# Tuning an antibody Fv against a bacterial gamma-glutamylcyclotransferase

The target, a bacterial gamma-glutamylcyclotransferase: MHDAFHLFTYGSLRSGAAPARSLLRPCHRVGDGVVRGTLYDVGEYPALLLSGDDAVRGEIWRCPAGRLRELDRYEGVAEGLFRRAAVVVDGLACWVYVAGPRLGPRLVPEARVG

The starting Fv, with each chain numbered sequentially: VH: QVQLQQSGAELARPGASVKLSCKASGYTYTFYAMSWVKQRTGQGLEWIGENDLDYGDTYHNEKFRGKATLTADKSSSTAYVQLSSLTSEDSAVYFCARSEDDRYLEYWGQGTLVTVSA VL: DVLMTQTPLSLPVSLGDQASISCRSSQSLQLRFVPSVLEWYLQKPGQSPKLLIYKASNRASGVPDRFSGSGSGTDFTLKISRVEAEDLGVYYCFQYLHEPDTFGGGTKLEIK

Co-folded model of the target and the binder:
């Protein structure tokens, strides 16, 4: 028996990108969703904080539980780059990668997206 | 115990089409992609493409766009490749292969020989 | 397309020898902090390929520990510490980070 989880993506792990193809191959795209928070452009990619009221659009994926380790590696969780957090999107519990402590200094007002 | 059972050998004339099948059994997730790989006699391996058995998303090697069409039937856990406008260059063994977790081509079918002869 | 160059094309050995096979990619296979997106396969005569190594250095289930993979970025090596008769065949490296996925040209391991 294999468990699964849902993942909300808003950056490089979205459909059609090379990283998404490689990492999300065992996952299934469920649809689109919106998370409330604040999105920052930190140069190479966006980074989300769950504080704030902006509508952040993204995709919802259903992934086998075993994929979580590789996603955490990609997002640099051990390195403090991103952090995995829980959100509810349209009643569905999802993991989401939010800015970790290493990105804190880059989350300046000028970097805020839209 | 994942098993991939491929359809039998095909003998075809130039210009015809053939449709090869690969039936998967023994897995609990439908998410894993099925890839197709071509091997001409005495030659190396060529990746043709893959599709998502659940939703039909397809990724092709551009060399095979228009030559190979990938489809799947989720209810029977069967993937298909249709080879069109056959020429002698299409004579090869065609393998299906399936990913599992972080291992991309972990399980392989036994291969299907396609022979294109006038 | 990412070109995967294997050397040597043919590797004659005696049983018990160490064997070393090189694979070089024309583009980096490194994706942030994830191990390089590279696999190694063995195809014995008349058989389907079999996965040996995934993510550059991890042995697949049931693969003997005499097989080891190493390398990152663009340069990768497969080593067999003591060649046995069942190790003979053609070895392929394979990348699936850059579309289209591509195999190396193969390295035939054969007895002198």
């Amino acid at each position: 028996m294999h468990d699964a989880f849902h993942l909300f993506t808003y950056g490089s792990l979205r459909s059609g990108a090379a990283p998404a193809r490689s990492l999300l191959r065992p996952c299934h795209r469920v649809g689109d969703g919106v998370v409330r928070g604040t999105l920052y452009d930190v140069g190479e990619y966006p980074a989300l904080l769950l504080s704030g009221d902006d509508a952040v659009r993204g995709e919802i994926w259903r992934c086998p539980a075993g994929r979580l380790r590789e996603l955490d590696r990609y997002e640099g969780v051990a390195e403090g780059l991103f952090r995995r957090a829980a959100v509810v999107v349209d009643g569905l519990a999802c993991w989401v990668y939010v800015a970790g402590p290493r990105l804190g200094p880059r989350l300046v007002p000028e970097a805020r997206v839209g | 115990q994942v098993q991939l059972q491929q359809s039998g050998a095909e003998l075809a004339r130039p210009g015809a089409s053939v449709k090869l099948s690969c039936k998967a059994s023994g897995y609990t997730y439908t998410f894993y992609a099925m890839s197709w790989v071509k091997q001409r006699t005495g030659q190396g391996l060529e990746w043709i493409g893959e599709n998502d058995l659940d939703y039909g998303d397809t990724y092709h090697n551009e060399k095979f766009r228009g030559k190979a069409t990938l489809t799947a039937d989720k209810s029977s856990s069967t993937a298909y490749v249709q080879l069109s406008s056959l020429t002698s260059e299409d004579s090869a063994v065609y393998f299906c292969a399936r990913s599992e977790d972080d291992r991309y081509l972990e399980y392989w079918g036994q291969g299907t020989l396609v022979t294109v002869s006038a | 397309d990412v070109l995967m160059t294997q050397t040597p094309l043919s590797l004659p050995v005696s049983l018990g020898d160490q064997a070393s096979i090189s694979c070089r990619s024309s583009q980096s296979l490194q994706l942030r902090f994830v191990p390089s997106v590279l696999e190694w396969y063995l195809q014995k005569p008349g058989q389907s390929p079999k996965l040996l190594i995934y993510k550059a250095s991890n042995r697949a289930s049931g693969v003997p520990d005499r097989f080891s993979g190493s390398g990152s970025g663009t340069d990768f090596t497969l080593k067999i510490s003591r060649v046995e008769a069942e190790d003979l065949g053609v070895y392929y490296c394979f990348q699936y980070l850059h579309e289209p996925d591509t195999f190396g040209g193969g390295t035939k391991l054969e007895i002198k």

All structures and binding outcomes here are computed predictions, not measurements.

## CDR-L1 and the VH contacts

The first variant combines VH Y29R, VH E50N and VL R32S. VH Y29 rests on target P64, and VH E50 forms salt bridges with target R21 and R25. VL R32 lies against target Y45 and Y74, hydrogen-bonds to the Y74 backbone and pairs with E75.

In our computational screen, these edits are predicted to weaken binding, and no reliable pose emerges. Lost charge pairing on both chains is a plausible cause.

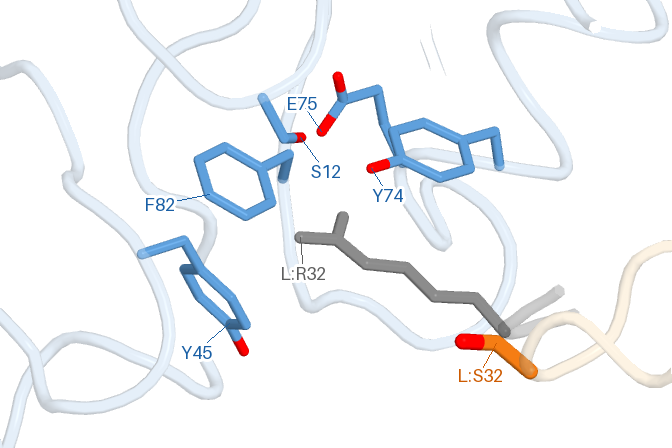
VL R32S, overlaid on the parent's pose near target Y45, Y74 and E75, with the old side chain gray, the new one orange and target residues blue. These views use one predicted model apiece and draw its polar contacts as dashes; the description keeps to bonds found in a majority of the models.

Next come VH L53I and VL V34D. VH L53 has no lasting contact, while VL V34 sits against target R73 and Y74. The predicted verdict is a loss, with an uncertain pose. Aspartate may pay too much to shed its water beside the tyrosine ring, though the edits are not separated.

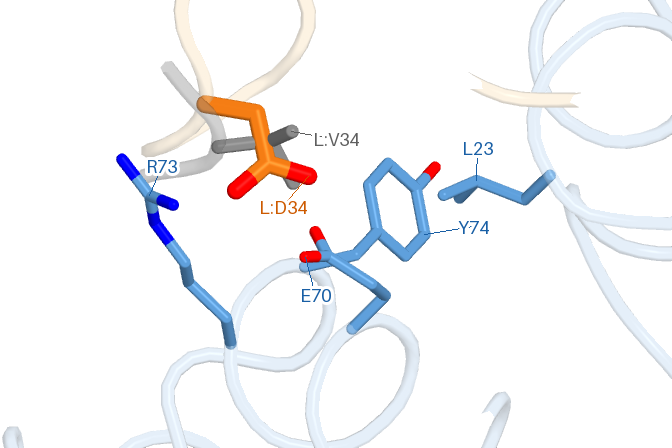
VL V34D beside target L23, E70, R73 and Y74.

VH Y29F, VL F33M and VL V34R alter the residue on target P64, the ring on target G76, E79 and L81, and the valine on target R73 and Y74. The modelled variant associates less readily than the parent and finds no settled position. Losing a flat ring and placing positive charge near target R73 could both contribute.

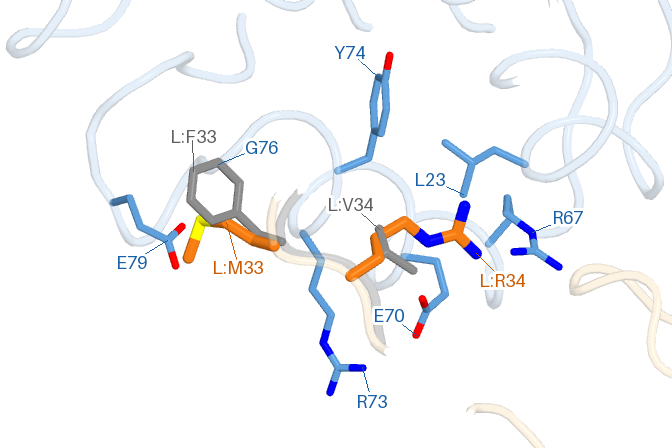
VL F33M and V34R, overlaid on the parent's pose near target R73, Y74, G76 and E79.

VL F33L alone replaces that ring over target G76, E79 and L81. It is expected to weaken the complex, and its pose is unclear. Since leucine is also hydrophobic, the site probably needs phenylalanine's size or flat face.

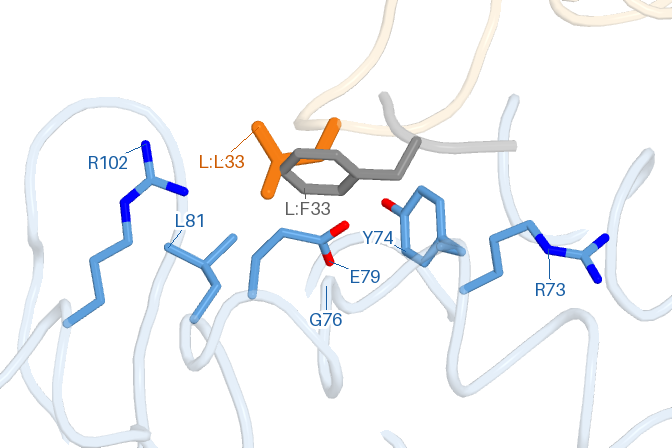
VL F33L near target G76, E79 and L81.

Another variant carries VH Y32L, VH Y104F and VL P35Y. VH Y32 grazes target P26, VH Y104 packs and hydrogen-bonds with target R25, and VL P35 brushes target E70 and R73. Relative to the parent, it is predicted to bind worse, with no dependable pose. The missing hydroxyl at VH 104, or a loop no longer stiffened by proline, may be responsible.

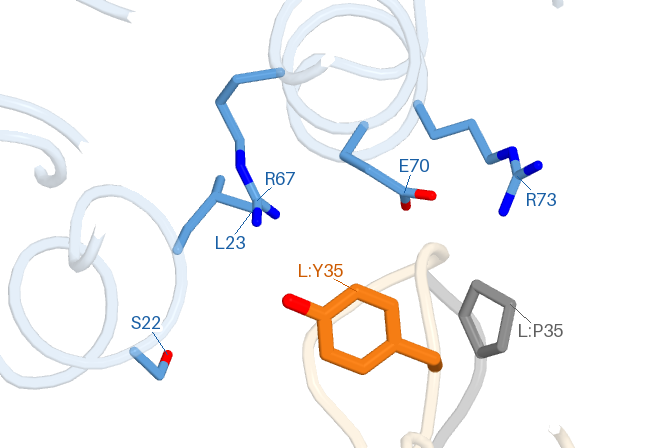
VL P35Y near target E70 and R73.

VH F31I changes a ring lying on target H28, R62 and P64, and VL R32M changes the arginine at target Y45, Y74 and E75. The pair is predicted to weaken binding and cannot be placed with confidence. Methionine keeps much of arginine's length but cannot form its salt bridge, and isoleucine offers less surface than a ring.

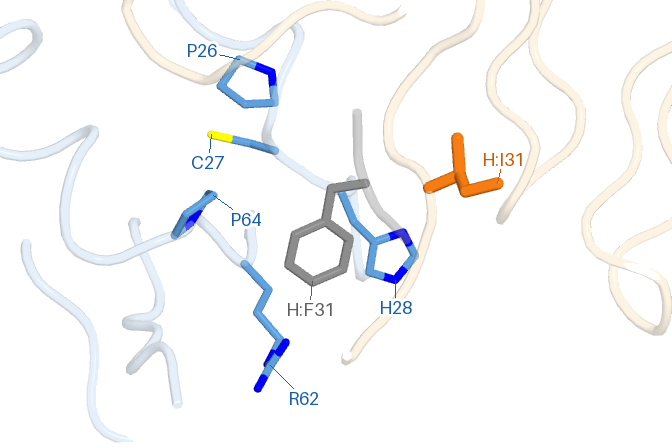
VH F31I, overlaid on the parent's pose near target H28, R62 and P64.

## CDR-H3 and the rest of the binding face

VH D101E lengthens, by one methylene, a residue that makes a backbone hydrogen bond with target R67. The computed verdict is a large gain, and this variant becomes the parent.

VH E101 keeps that bond and adds packing on target G66. Elsewhere, VH Y59 reaches target R25, VL L31 moves from target P19 to A20, and VL L97 takes up P19, while VH Y104 and VL E99 lose some packing. The extra reach may let the whole Fv seat better.

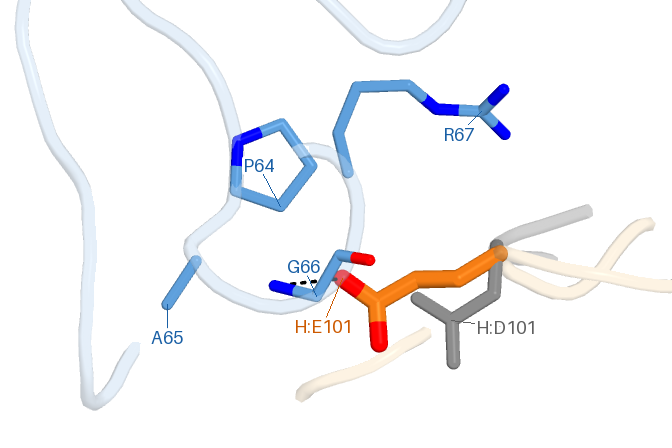
VH D101E beside target P64, G66 and R67.

VH F31Y adds a hydroxyl to a ring that has no lasting target contact in this parent. The variant is predicted to associate far less readily, and it has no trustworthy pose. The contacts do not explain why.

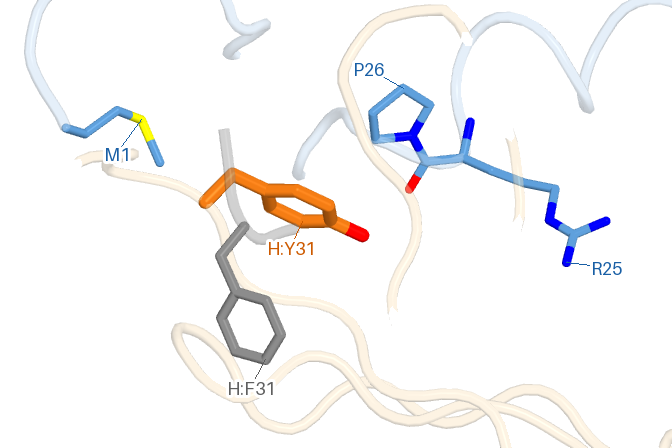
VH F31Y, overlaid on the parent's pose near target M1, R25 and P26.

VL V34L enlarges the residue on target R73 and Y74, while VL Y96N replaces one that makes a backbone hydrogen bond with target R25. Together they are expected to strengthen the complex, and both are carried forward.

VL L34 now also reaches target L23 and E70, whereas VL N96 only skims target S22 and R25. VH D102 gains a salt bridge to target R67, although the contacts of VH E101 with G66 and VH Y104 with R25 disappear. Leucine plausibly fills a nonpolar hollow better, but neither edit is tested alone.

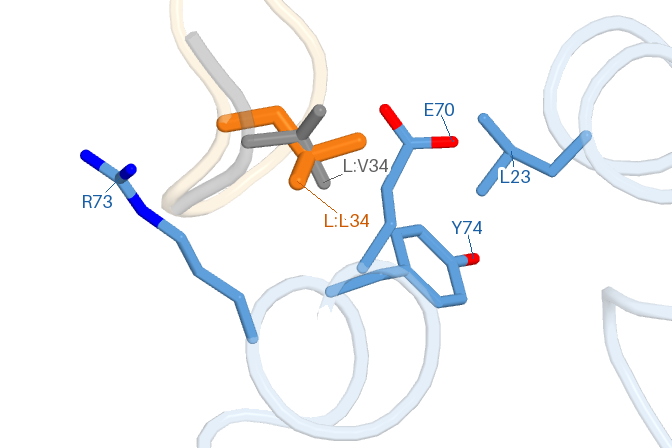
VL V34L among target L23, E70, R73 and Y74.

## CDR-H1 and the target's N-terminus

In this parent, VH F31 lies on target H2, A4, R62 and P64. VH F31Y is now paired with VH E106Q, at a position with no stable contact. Predicted binding is about the same, so the parent stays.

VH Y31 packs against target M1 and H2 and hydrogen-bonds to their backbone, while VH Q106 stays clear of the target. The new bonds may merely offset the packing given up.

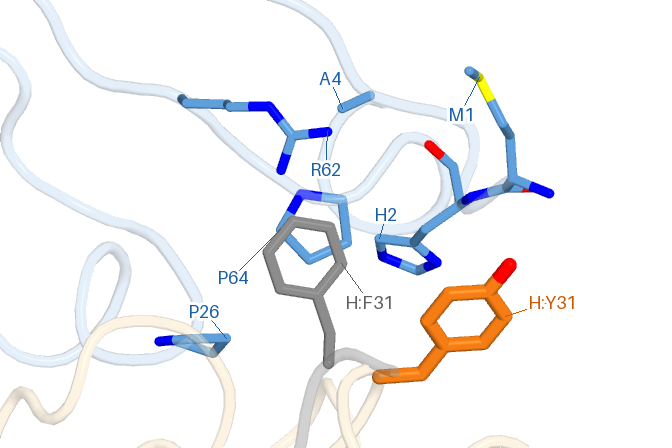
VH F31Y near target M1, H2, A4, R62 and P64.

The next variant combines VH F31Y with VH E101D and VL L34G. Besides the VH F31 contacts, this affects VH E101 on target P64 and VL L34 on target L23, E70, R73 and Y74. It is predicted to weaken binding greatly, leaving no credible pose. Shortening the glutamate undoes an earlier gain, and glycine probably leaves the hollow empty.

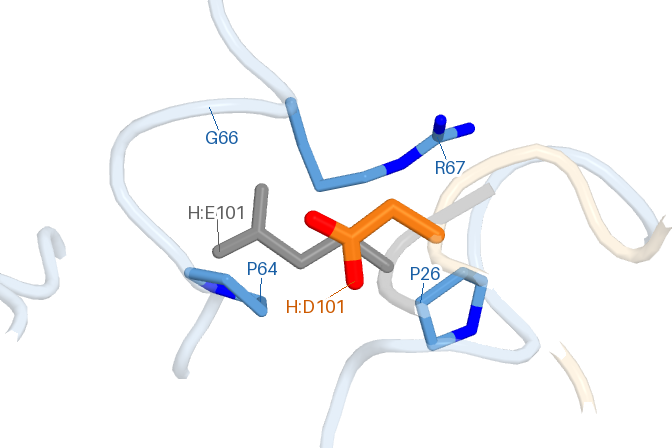
VH E101D, overlaid on the parent's pose near target P64, G66 and R67.

VH F31Y is then tried alone, again replacing the ring on target H2, A4, R62 and P64. The predicted verdict is neutral, and it is not kept. Tyrosine again bonds to the backbone of target M1 and H2. The same edit was very costly in the previous parent, so its effect seems to depend on the surrounding residues.

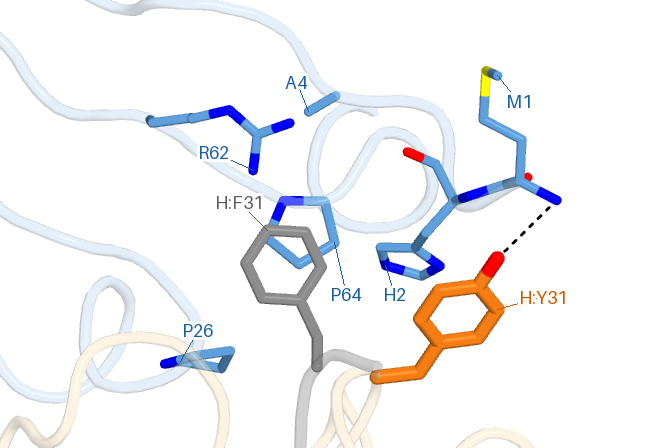
VH F31Y on its own, near target M1, H2 and P64.

## Around the target's helices

VH D57N, VH R103S and VL L31V come next. VH D57 hydrogen-bonds to target H28. VH R103 lies along target S22, R25 and P26, despite sharing R25's charge, and VL L31 packs against target A20, L23 and Y74. The modelled variant associates far less readily than the parent.

VH N57 loses the bond and only grazes target R29, VH S103 retains just R25, and VL V31 touches target P19 and Y74. The lost bond and reduced packing probably outweigh any relief of charge repulsion.

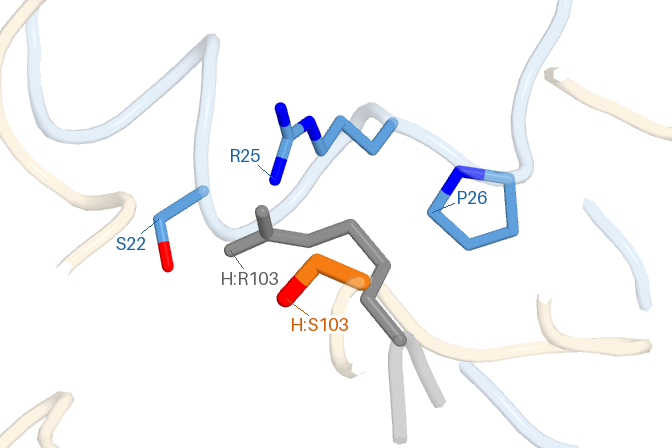
VH R103S beside target S22, R25 and P26.

Another variant makes VH D102Y, VL L34R and VL L97R. VH D102 pairs with target R67 while close to E70, and VL L34 fills the hollow by target L23 and Y74. VL L97 rests on target P19 and makes a backbone hydrogen bond with S22. The set is expected to weaken the complex sharply, and its pose is unresolved. Removing an acid and adding arginines likely suits this arginine-rich surface poorly.

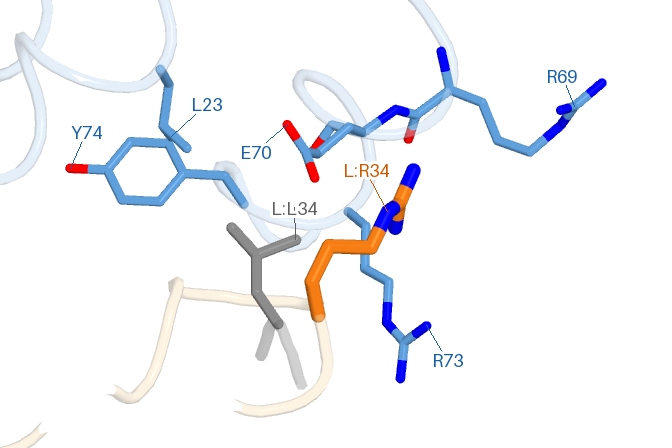
VL L34R, overlaid on the parent's pose near target L23, E70, R73 and Y74.

VH F31Y and VH E106Q return, joined by VL V37I. Of the old residues, only VH F31 steadily touches the target, at H2, A4, R62 and P64. Relative to the parent, this variant is predicted to bind better, and all three edits are kept.

VH Y31 again engages target M1 and H2, and VL I37 lightly touches target L23. VH W47 gains packing on target R25, and VH R103 forms a salt bridge with target E70 while nearing R67. The VH pair was neutral, so VL V37I appears to make the difference in this background, perhaps by adjusting the loops, since its own contact is slight.

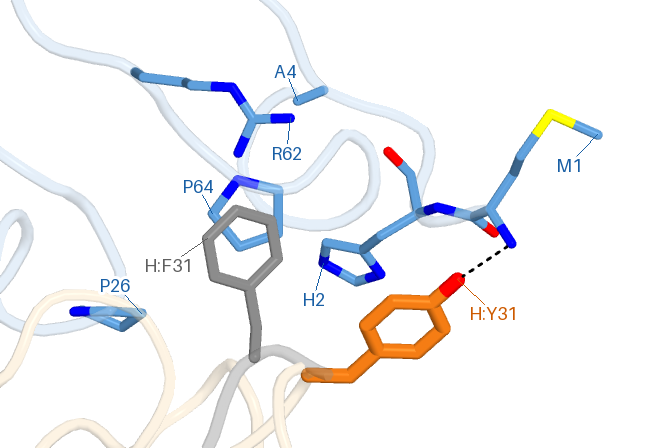
VH F31Y in the three-edit variant, near target M1, H2 and P64.

VH E101G removes the side chain of a residue that packs on target P64 and makes a backbone bond with R67. VL R32K accompanies it, replacing an arginine that hydrogen-bonds to target S12 and Y74, packs on Y45 and Y74, and pairs with E75. A large drop in binding is predicted, with no convincing pose. Glycine may loosen CDR-H3, and lysine keeps the charge but lacks arginine's flat hydrogen-bonding group.

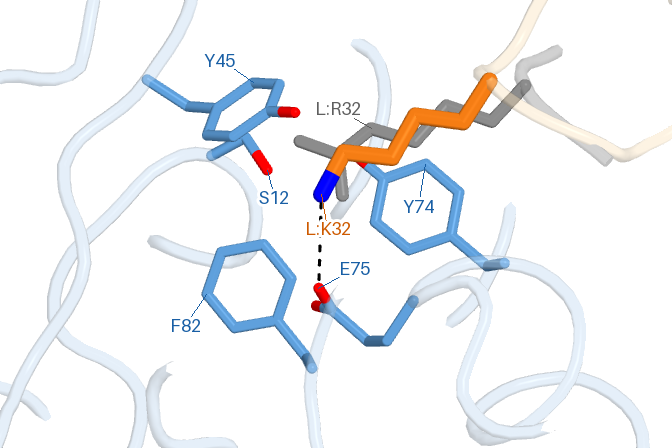
VL R32K near target S12, Y45, Y74 and E75.

VH Y31F removes the hydroxyl from the residue bonded to target M1 and H2, and VL R32L replaces the same arginine at target S12, Y45, Y74 and E75. The computed verdict is a large loss.

VH F31 returns to target H2, A4 and P64, while VL L32 keeps only Y74. VH R103 also loses its salt bridge. The arginine is the likelier cause, because phenylalanine and tyrosine at VH 31 were comparable in the preceding parent, but it is not isolated.

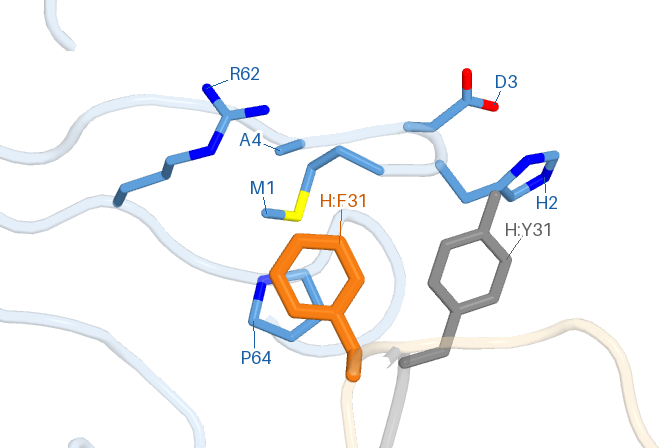
VH Y31F near target M1, H2, A4 and P64.

## What the target asks of a binder

The best design carries VH F31Y, D101E and E106Q with VL V34L, Y96N and V37I. It has a confidently modelled interface and is predicted to bind far better than the starting Fv.

Its sequence: VH: QVQLQQSGAELARPGASVKLSCKASGYTYTYYAMSWVKQRTGQGLEWIGENDLDYGDTYHNEKFRGKATLTADKSSSTAYVQLSSLTSEDSAVYFCARSEEDRYLQYWGQGTLVTVSA VL: DVLMTQTPLSLPVSLGDQASISCRSSQSLQLRFLPSILEWYLQKPGQSPKLLIYKASNRASGVPDRFSGSGSGTDFTLKISRVEAEDLGVYYCFQNLHEPDTFGGGTKLEIK

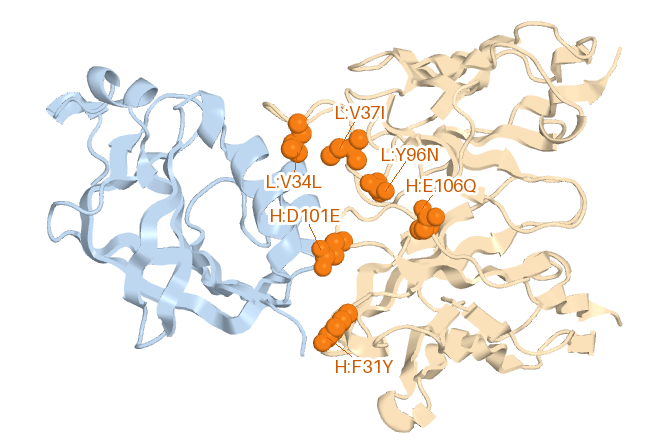
The final complex, with the target pale blue, the binder pale orange and side chains that differ from the start as orange spheres.

The predictions favor a CDR-L1 fitted closely around target Y74: arginine at VL 32 to reach E75, phenylalanine at VL 33 over G76, E79 and L81, and leucines at VL 31 and 34 against L23. Isoleucine at VL 37 appears to help.

In CDR-H3, they favor glutamate over aspartate at VH 101, beside target P64 and R67, with VH D102 and R103 pairing with target R67 and E70. Target R21 and R25 are met by the acids VH E50, VL E99 and VL D101 and the ring of VH Y59. VH 31 takes an aromatic residue, with tyrosine acceptable only in some backgrounds.

The predictions argue against shortening VH 101 or giving up the ring at VL 33. Replacing VL R32, or putting a charge or glycine at VL 34, also looks unfavorable, though those edits were only tried in combination.